# Fitting a nanobody to the arginine-rich face of a DUF1365 protein

Arginine is a demanding partner. Its charged tip can pair with acids and donate hydrogen bonds, while its flat guanidinium group and long stem can lie against nonpolar side chains. The target here, a DUF1365 domain-containing protein from Gammaproteobacteria, presents strands and loops crowded with arginines, with methionine, valine and tryptophan among them. The binder, a nanobody, must meet both kinds of chemistry at once.

Every structure and binding outcome described here is computed, and none is measured.

Target sequence: MESSALSRIVVGRVMHRRRLPVENRFVYPVFFILINLEQLEGQRHWLLGINRRRPLAFHFKDYGDGRDPRIWVRERLVESGIDDCNGGLWLQTFPRVFGYLFNPVSFWYCQRSDGTVGAIVAEVNNTFGERHCYVLQPKPGDGSFTAVEAVKRLYVSPFYPVSGGYRFHFNVDFDAPRVRIDYYDQGQLKLNTAIWGRSKPLTDANLLIALLKQPLLTLGVTVRIHWQALRLWLKGVSLSHRTSSSIEEATK

Starting nanobody: QVQLQESGGGLVQAGGSLRLSCAAAGRTSSIFGMGWFRQAPGKEREFVGTMYWYDDITYYADSVKGRFIISRDNAKNTVYLQMNSLKPEDTAVYYCAADEDFSFPSEEWDYWGQGTQVTVSS

Backbone model:
């Protein structure tokens, strides 16, 4: 098995920058995995389970509609009229850590037969259990995934209307992946999120190092993320409640 | 609000080395990362490399990978570009840039230096 086709662990950071009402910025260490979905059955790790309970775990039920994510994502490509992504499938995601799942966003990198990425499927999960899916294509002309608007929305929450949009920026480099997600509401940039890092081979040694170096940081990041999500949820519920009431009154 | 000053440019023989410096002054606490760009005569400005201030992860253009090394001195708010194995094709005006956000090479960065000339003779 060629080393370039093997799954990877990425050691890096996440940045959140809130623009309104008061600007602030958080940067914290993370690790995530970059999985070759076409080689799942050929890779075995003591510390990472595929549909099995291990210190780190990747479960199909956590993605899309819970089926095999290879099948699910190819159906999304067909629905979007994309017929040239017949090559490899890579998934960037945060795995379960000791049974706990916090996975705000996942990306499928859908390759053409020549190995270039022809589409990216983004799955965004908020803390309210809502899952939104976007199929992204490279810009015409230069083939890049810089400043790519979310063009198709495959799932829309019926309980919280989506009033804004996402713009995605990718440097598709599996050795040093980086992505920035810009959230706009009413034409105003409200939130930036960046995820970046450097790949290492997905081995039990590197998995163990990541767990040992970050057990308290992982817990601290989880608590910090939940605290920030709760604060945003409380602000969002207050704003959404007023907006929804106004919209209902206006439409009646 | 942030001023950038490049230094260390000059004339060097092919195969030689040169180290550029970029000192940041002003309200530097908001800087997320710093990078280097260059512009050769008659060509568009091109990305050279970048470093984020939160870690040592660096990104380089393919044309300079393995030859150029970005480093920093946090105490002096200074970023360095160590250029090794220089070629005549590296002749350009080198610009330091800084951004308060996580910017991609194709985007407009917030702050720019005035540039420093690097000339590599054959």
């Amino acid at each position: 098995m060629e080393s370039s086709a093997l799954s990877r662990i990425v050691v890096g950071r996440v940045m959140h920058r809130r623009r309104l009402p008061v600007e602030n910025r958080f940067v914290y260490p993370v690790f995530f995995i970059l999985i070759n979905l076409e080689q799942l059955e050929g890779q075995r790790h003591w510390l990472l389970g595929i549909n099995r309970r291990r210190p780190l775990a990747f479960h199909f039920k956590d993605y899309g509609d819970g089926r095999d994510p290879r099948i699910w994502v190819r159906e999304r490509l067909v629905e979007s009229g994309i017929d040239d992504c017949n090559g490899g499938l890579w998934l960037q995601t945060f795995p379960r850590v000791f049974g706990y799942l916090f996975n705000p966003v996942s990306f499928w990198y859908c390759q053409r037969s020549d190995g270039t990425v022809g589409a990216i499927v983004a799955e965004v999960n908020n803390t309210f259990g809502e899952r939104h899916c976007y199929v992204l294509q490279p810009k015409p002309g230069d083939g890049s995934f810089t400043a790519v608007e979310a063009v198709k929305r495959l799932y829309v929450s019926p309980f919280y209307p989506v009033s804004g949009g996402y713009r995605f920026h990718f440097n598709v480099d599996f050795d040093a992946p980086r992505v920035r997600i810009d959230y706009y509401d009413q034409g105003q940039l409200k939130l930036n999120t960046a995820i970046w890092g450097r790949s290492k081979p997905l081995t039990d040694a590197n998995l163990l190092i990541a767990l040992l170096k970050q057990p308290l940081l992982t817990l601290g990041v989880t608590v910090r993320i939940h605290w920030q999500a709760l604060r945003l949820w409380l602000k969002g519920v207050s704003l959404s409640h007023r907006t929804s009431s106004s919209i209902e009154e206006a439409t009646k | 609000q942030v001023q950038l000053q490049e230094s260390g440019g000059g004339l060097v023989q092919a195969g030689g080395s040169l180290r550029l410096s970029c000192a940041a002054a002003g309200r530097t606490s908001s800087i997320f990362g710093m990078g280097w760009f260059r512009q050769a005569p008659g060509k568009e400005r091109e990305f050279v490399g970048t470093m984020y201030w939160y870690d040592d992860i660096t990104y380089y253009a393919d044309s300079v990978k393995g030859r150029f090394i970005i480093s920093r001195d946090n105490a002096k708010n200074t970023v360095y570009l160590q250029m090794n194995s220089l070629k005549p094709e590296d002749t350009a005006v080198y610009y330091c840039a800084a951004d308060e956000d996580f910017s991609f090479p194709s985007e407009e960065w917030d702050y720019w230096g005035q540039g420093t000339q690097v000339t590599v003779s054959s």

Numbering runs sequentially along each chain and follows no antibody scheme. In the starting model, the nanobody's Phe32, Tyr52 and Phe102 gather around target Trp196, while its Asp55, Glu100, Asp101 and Glu107 form salt bridges with target Arg13, Arg17, Arg19 and Arg180, respectively. Each mutant is made from the best design so far and compared with it.

## 1. Phe32 to Tyr, Ile57 to Ala and Ser106 to Arg

What these mutations do is sharply reduce predicted binding. Phe32, in CDR1, lies against target Met15, Arg25 and Trp196. Ile57, in CDR2, covers target Gly197, and Ser106, in CDR3, grazes target Thr146. The mutant cannot be placed reliably, so its contacts are unknown. A new hydroxyl, a shortened side chain or added positive charge could each be responsible.

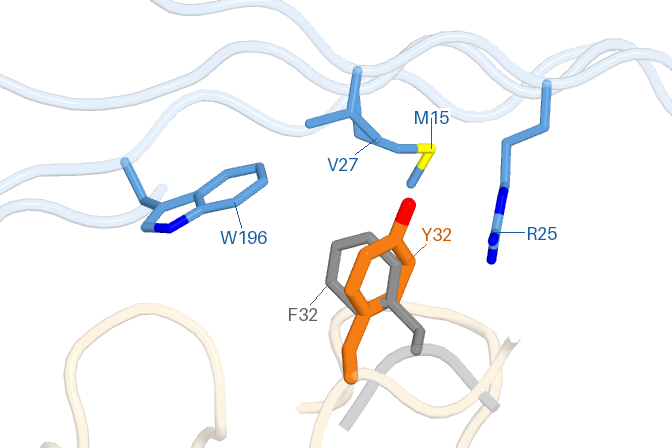
Phe32 to Tyr near target Met15, Arg25, Val27 and Trp196, with the old side chain gray, the new one orange and target residues blue. Dashes in these pictures mark polar contacts in a single prediction; the text counts only contacts that most of the models share.

## 2. Phe102 to Asp

Predicted affinity falls far below that of the starting design. Phe102, in CDR3, nestles among target Arg178, Arg180, Ala194 and Trp196, and its backbone hydrogen-bonds to Arg180. No dependable binding geometry emerges with aspartate. In this setting, the small acid apparently cannot make up for the lost ring.

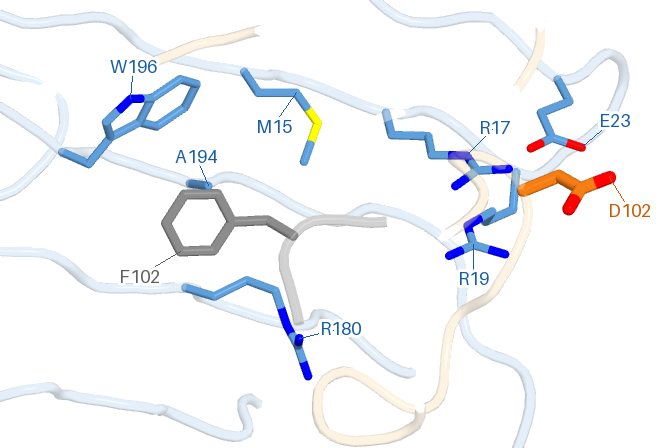
Phe102 to Asp, laid onto the earlier design's pose, near target Met15, Arg17, Arg180 and Trp196.

## 3. Phe32 to Thr, Ile57 to Leu and Tyr59 to Trp

Under these mutations, the interface is expected to become much weaker. Threonine removes the ring that meets target Met15, Arg25 and Trp196, and leucine reshapes the side chain over target Gly197. Tryptophan enlarges CDR2's Tyr59, which rests on target Ala176 and Arg178. The resulting complex is too uncertain to show which change matters.

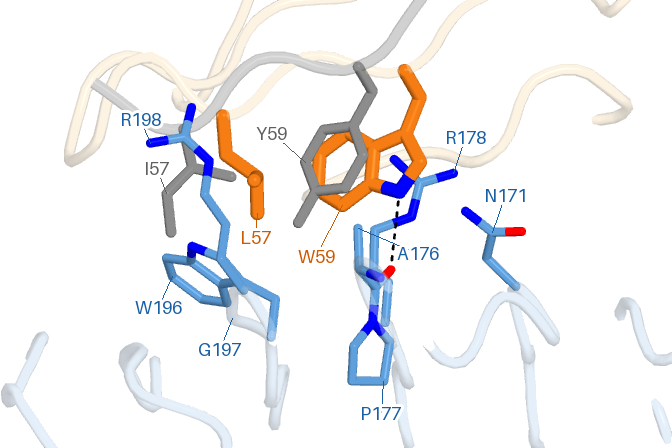
Tyr59 to Trp and Ile57 to Leu near target Ala176, Arg178, Gly197 and Arg198.

## 4. Asp55 to Trp

The effect of this mutation on predicted binding is detrimental. Asp55, in CDR2, forms a salt bridge with target Arg13 and a hydrogen bond with target Trp196. The mutant's placement is unresolved, but a bulky, uncharged indole is probably a poor substitute for a compact acid with these polar partners.

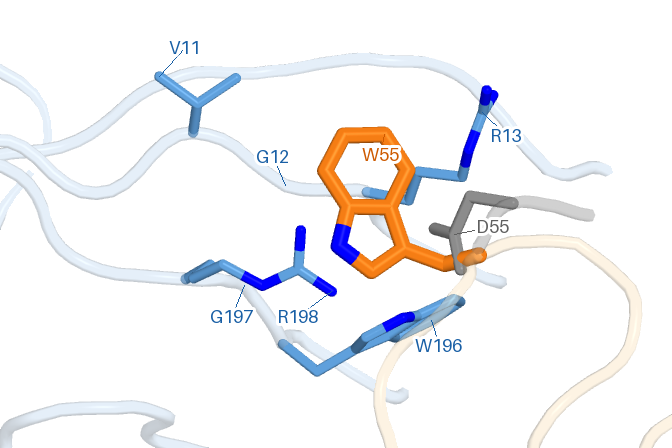
Asp55 to Trp near target Arg13, Trp196 and Gly197.

## 5. Phe32 to Tyr, Tyr59 to Asn and Phe102 to Tyr

Benchmarked against the starting design, this mutant ranks far lower for predicted binding. Both phenylalanines flanking target Trp196 gain hydroxyls, while position 59 loses the ring that covers target Ala176 and Arg178. Burying a hydroxyl without a partner is costly, as is losing packing, but without a trustworthy model neither explanation can be singled out.

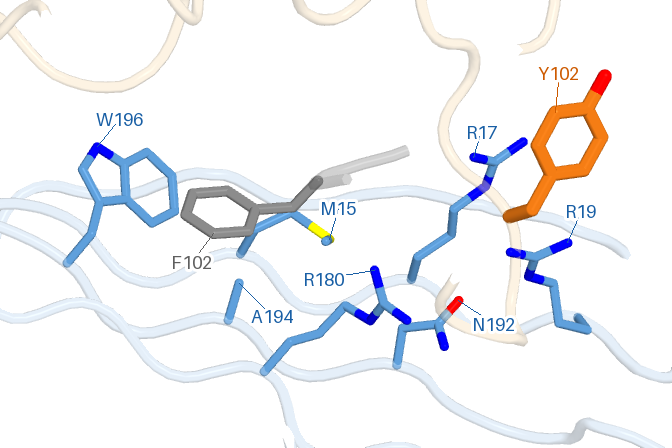
Phe102 to Tyr, laid onto the earlier design's pose, near target Met15, Arg180, Ala194 and Trp196.

## 6. Asp101 to Gln

The computed binding call for this mutation is essentially no change. In CDR3, the salt bridge from Asp101 to target Arg19 becomes a hydrogen bond from glutamine. A neutral polar partner thus seems sufficient for this loop arginine. With no advantage gained, the starting design stays.

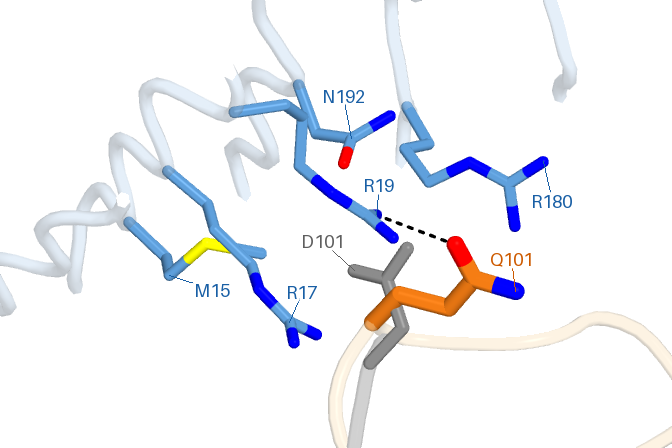
Asp101 to Gln near target Arg17, Arg19 and Arg180.

## 7. Tyr52 to Arg, Phe102 to Tyr and Glu107 to Met

These mutations greatly reduce predicted binding. Tyr52, in CDR2, hydrogen-bonds to target Arg178 and leans on target Trp196. Phe102 shares those neighbours, and CDR3's Glu107 pairs with target Arg180. No reliable complex is found. Adding a positive charge while removing a negative one may be unwelcome among arginines, although the hydroxyl at 102 could also contribute.

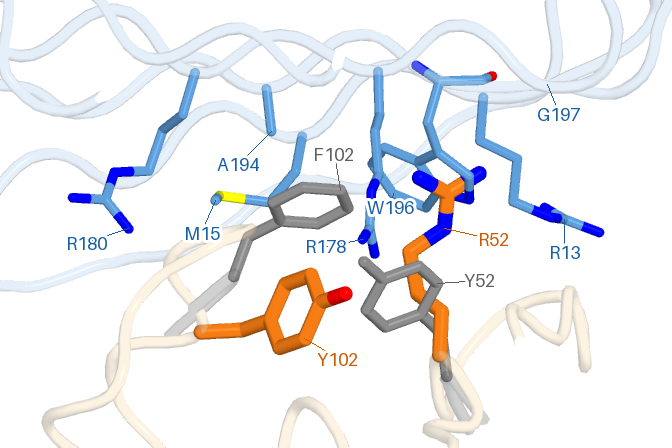
Phe102 to Tyr and Tyr52 to Arg, laid onto the earlier design's pose, near target Arg178, Arg180 and Trp196.

## 8. Phe102 to Trp

Modelled affinity is greatly diminished relative to the starting design, and the mutant's position on the target is uncertain. Tryptophan keeps the aromatic character, so that property alone is not enough. The larger ring may not fit the space that phenylalanine occupies among target Arg178, Arg180, Ala194 and Trp196.

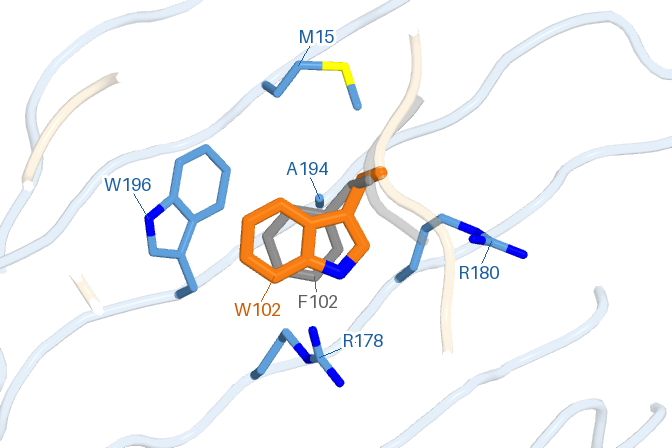
Phe102 to Trp near target Arg178, Arg180, Ala194 and Trp196.

## 9. Ile57 to Met

Under this mutation, the interface is predicted to become stronger. Methionine keeps isoleucine's contact with target Gly197 and extends to target Arg198, while the nanobody's Tyr52 gains packing against target Arg178. A longer, flexible, unbranched chain plausibly follows the strand's surface better. Met57 is carried forward.

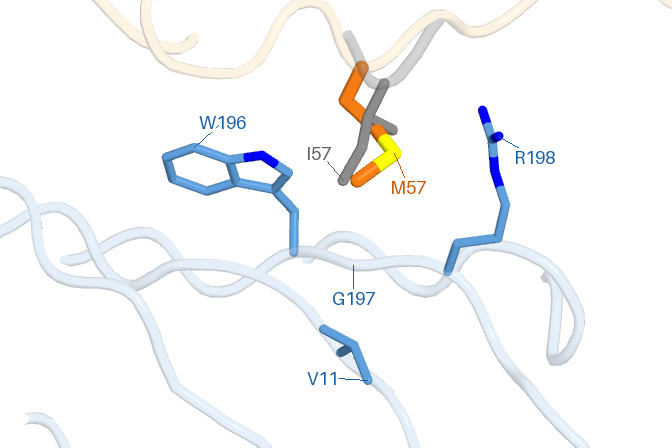
Ile57 to Met near target Trp196, Gly197 and Arg198.

## 10. Ser30 to Ala, Tyr52 to Asp and Ser106 to His

The computed effect of these mutations on binding is unfavorable. In CDR1, Ala30 loses the backbone hydrogen bond that serine makes to target Arg25. Asp52 gives up tyrosine's hydrogen bond and packing with target Arg178, and only brushes target Trp196. The nanobody's Tyr54 also loses a hydrogen bond to Arg25. His106 does settle against target Thr146, but the combined losses appear to outweigh that contact.

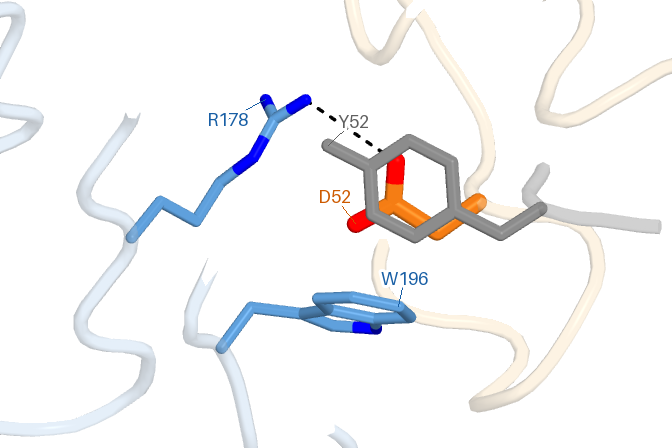
Tyr52 to Asp near target Arg178 and Trp196.

## 11. Ile31 to Phe

Compared with the best design so far, this mutant ranks higher for predicted binding. The contacts do not explain why: either side chain at this CDR1 position only skims target Arg25, and the neighbouring Phe32 actually loses its packing against that arginine. Phe31 joins Met57 in the design.

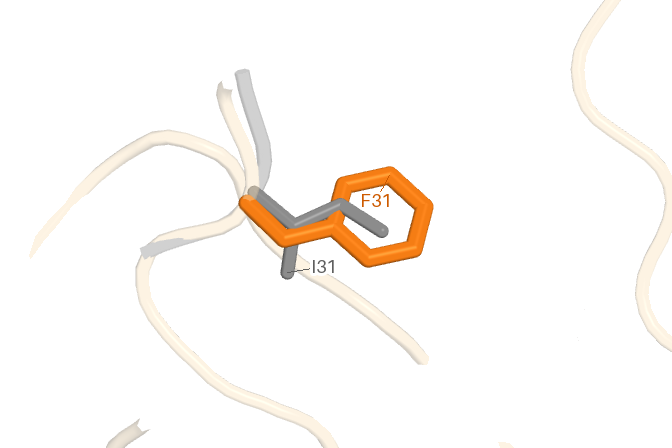
Ile31 to Phe, with no target residue close enough to be drawn.

## 12. Thr58 to Glu

The predicted binding call here is a large loss. Thr58, in CDR2, hydrogen-bonds to target Arg198 through its backbone, and the mutant has no credible placement. A side-chain swap need not break such a bond, so the cause is unclear. One possibility is that branched threonine helps hold the backbone in shape.

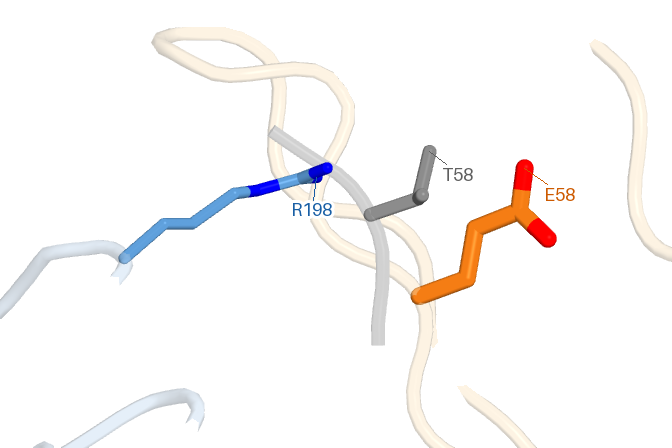
Thr58 to Glu near target Arg198.

## 13. Tyr54 to Glu

This mutation leaves predicted binding about as it was. Tyr54, in CDR2, hydrogen-bonds to target Arg25 and touches target Val27. Glutamate keeps the Val27 contact but turns to target Arg13, lying against it and forming a salt bridge, while the nanobody's Phe32 regains Arg25. The exchange seems roughly even, and the design keeps Tyr54.

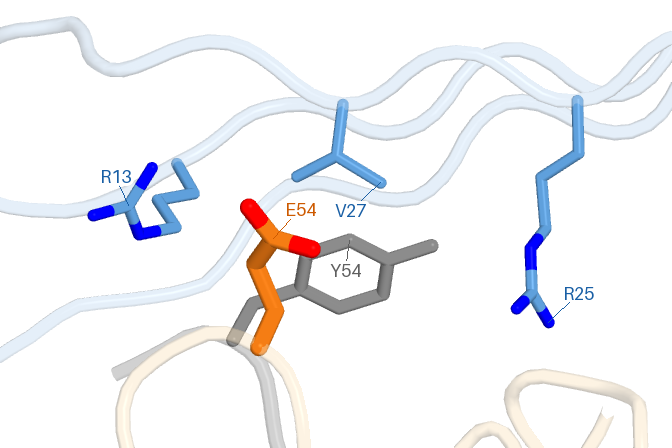
Tyr54 to Glu near target Arg13, Arg25 and Val27.

## 14. Phe32 to Leu, Thr58 to Asp and Asp101 to Asn

Expected affinity drops steeply from that of the best design so far. Leucine replaces the ring against target Met15 and Trp196, and aspartate alters the residue whose backbone holds target Arg198. Asparagine removes the charge that now pairs with target Arg17 and Arg19. The mutant cannot be positioned with confidence. The earlier result with glutamate makes an acid at 58 suspect, but does not establish the cause.

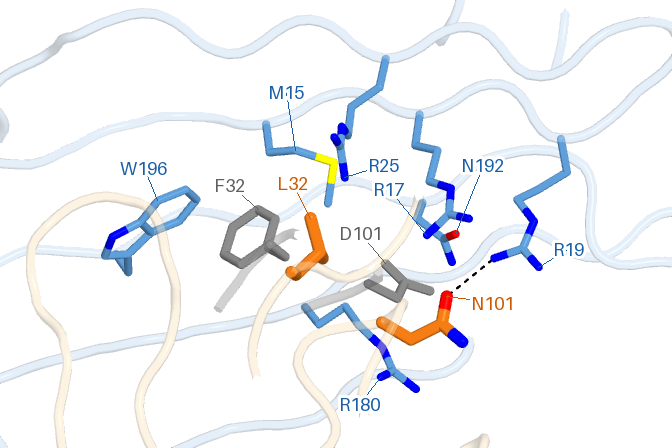
Asp101 to Asn and Phe32 to Leu near target Met15, Arg17, Arg19 and Trp196.

## 15. Tyr54 to Glu, Asp101 to Asn and Phe102 to Asp

Under these mutations, the interface is predicted to become much stronger, and the nanobody shifts on the target. Asp102 leaves phenylalanine's site by target Trp196, touches target Met15 and forms salt bridges with target Arg17 and Arg25, keeping its backbone bond to target Arg180. Glu54 also pairs with Arg25. Asn101 trades its predecessor's salt bridges for a hydrogen bond to target Arg19 and a backbone bond to Arg180.

Elsewhere in the nanobody, Phe104 gains a backbone bond to target Arg178, and Pro105 meets target His169. Phe32 moves from Met15 and Trp196 to Arg25, while Ser30 loses its bond to that arginine.

Glu54 alone is neutral in this same background, and Asp102 alone fares badly in the starting design. The gain therefore seems to depend on the combination and its setting, with the shift bringing acids to suitable partners. All three mutations are carried forward.

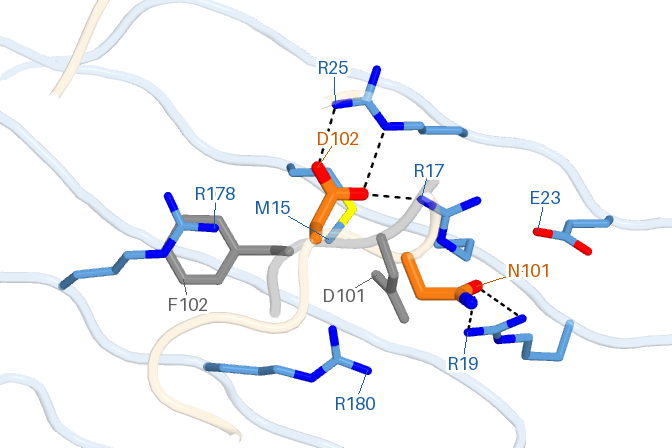
Phe102 to Asp and Asp101 to Asn near target Met15, Arg17, Arg19, Arg25 and Arg180.

## 16. Asp55 to Thr, Tyr59 to Leu and Glu100 to Lys

The effect of these mutations on modelled binding is severely detrimental. They alter a hydrogen-bond partner of target Trp196, the ring against target Ala176 and Arg178, and the CDR3 residue whose backbone holds target Arg17. The mutant's geometry is unreliable. Replacing two acids and introducing lysine plausibly makes the arginines harder to approach, though the lost ring may matter too.

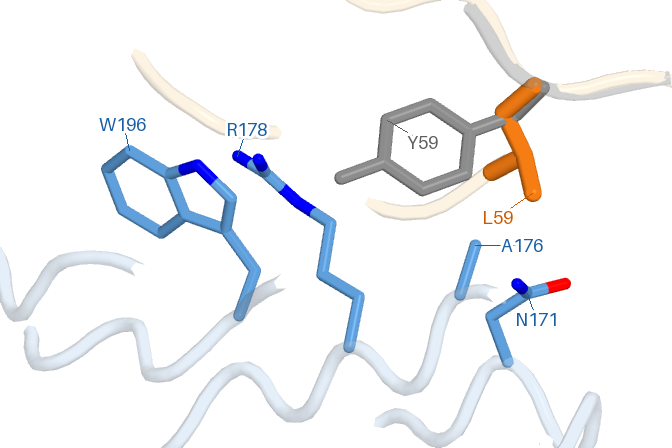
Tyr59 to Leu, laid onto the earlier design's pose, near target Asn171, Ala176, Arg178 and Trp196.

## 17. Asp102 to Leu

Against the best design so far, this mutant ranks far lower for predicted binding. The nanobody shifts again, and leucine settles against target Arg178, Ala194 and Trp196, keeping the backbone bond to target Arg180 but giving up the salt bridges to target Arg17 and Arg25.

The nanobody's Ser30 gains a backbone bond to Arg17, and Phe32 trades Arg25 for target Met15 and Ala194. Its framework Lys65 loses a salt bridge to target Asp173, and Asn101 loses its backbone bond to Arg180. This isolated change suggests that Asp102 anchors the arrangement in a way nonpolar packing cannot replace, and aspartate stays.

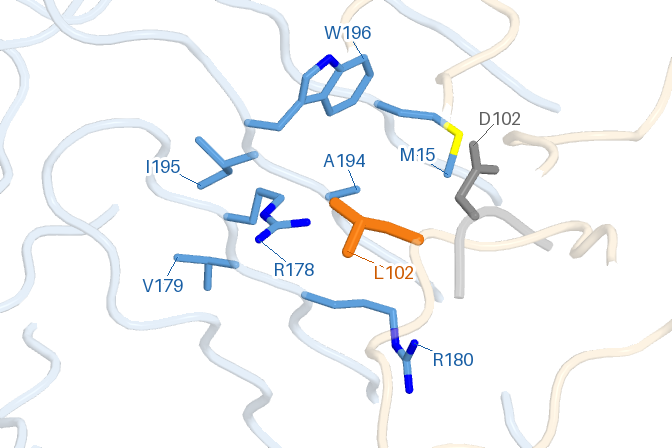
Asp102 to Leu near target Met15, Arg178, Arg180, Ala194 and Trp196.

## What the predictions favor against this target

The best design overall is mutant 15, carrying Phe31, Glu54, Met57, Asn101 and Asp102. Its modelled interface is confident, and its predicted binding is far better than at the start.

Final nanobody: QVQLQESGGGLVQAGGSLRLSCAAAGRTSSFFGMGWFRQAPGKEREFVGTMYWEDDMTYYADSVKGRFIISRDNAKNTVYLQMNSLKPEDTAVYYCAADENDSFPSEEWDYWGQGTQVTVSS

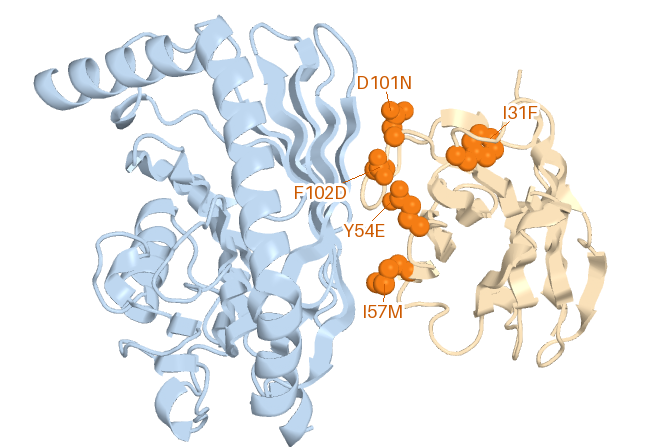
The whole final complex, with the target pale blue, the nanobody pale orange and side chains that differ from the start as orange spheres.

The predictions favor acids placed at target Arg17 and Arg25, supplied by Asp102 with Glu54 alongside. A neutral amide at 101 suffices for target Arg19, and a small acid at 55 suits hydrogen bonding to target Trp196. The CDR3 backbone adds bonds to target Arg17, Arg178 and Arg180, while Lys65 pairs with target Asp173.

Around this polar core, the models favor packing against the arginines themselves: Phe32 on target Arg25, Tyr52, Tyr59 and Phe104 on target Arg178, and flexible Met57 on target Arg198. Pro105 covers the target's His169 to Asn171 stretch. Phe31 helps for reasons the contacts do not reveal.

The predictions disfavor tryptophan at 55 or 102, glutamate at 58, and leucine in place of Asp102. Added positive charge and replacements at 32, 52 and 59 also accompany predicted losses, but only in combinations, so those warnings are less certain. Acids are not favored merely because arginine is nearby: their value appears to depend on whether the surrounding loops let them reach it.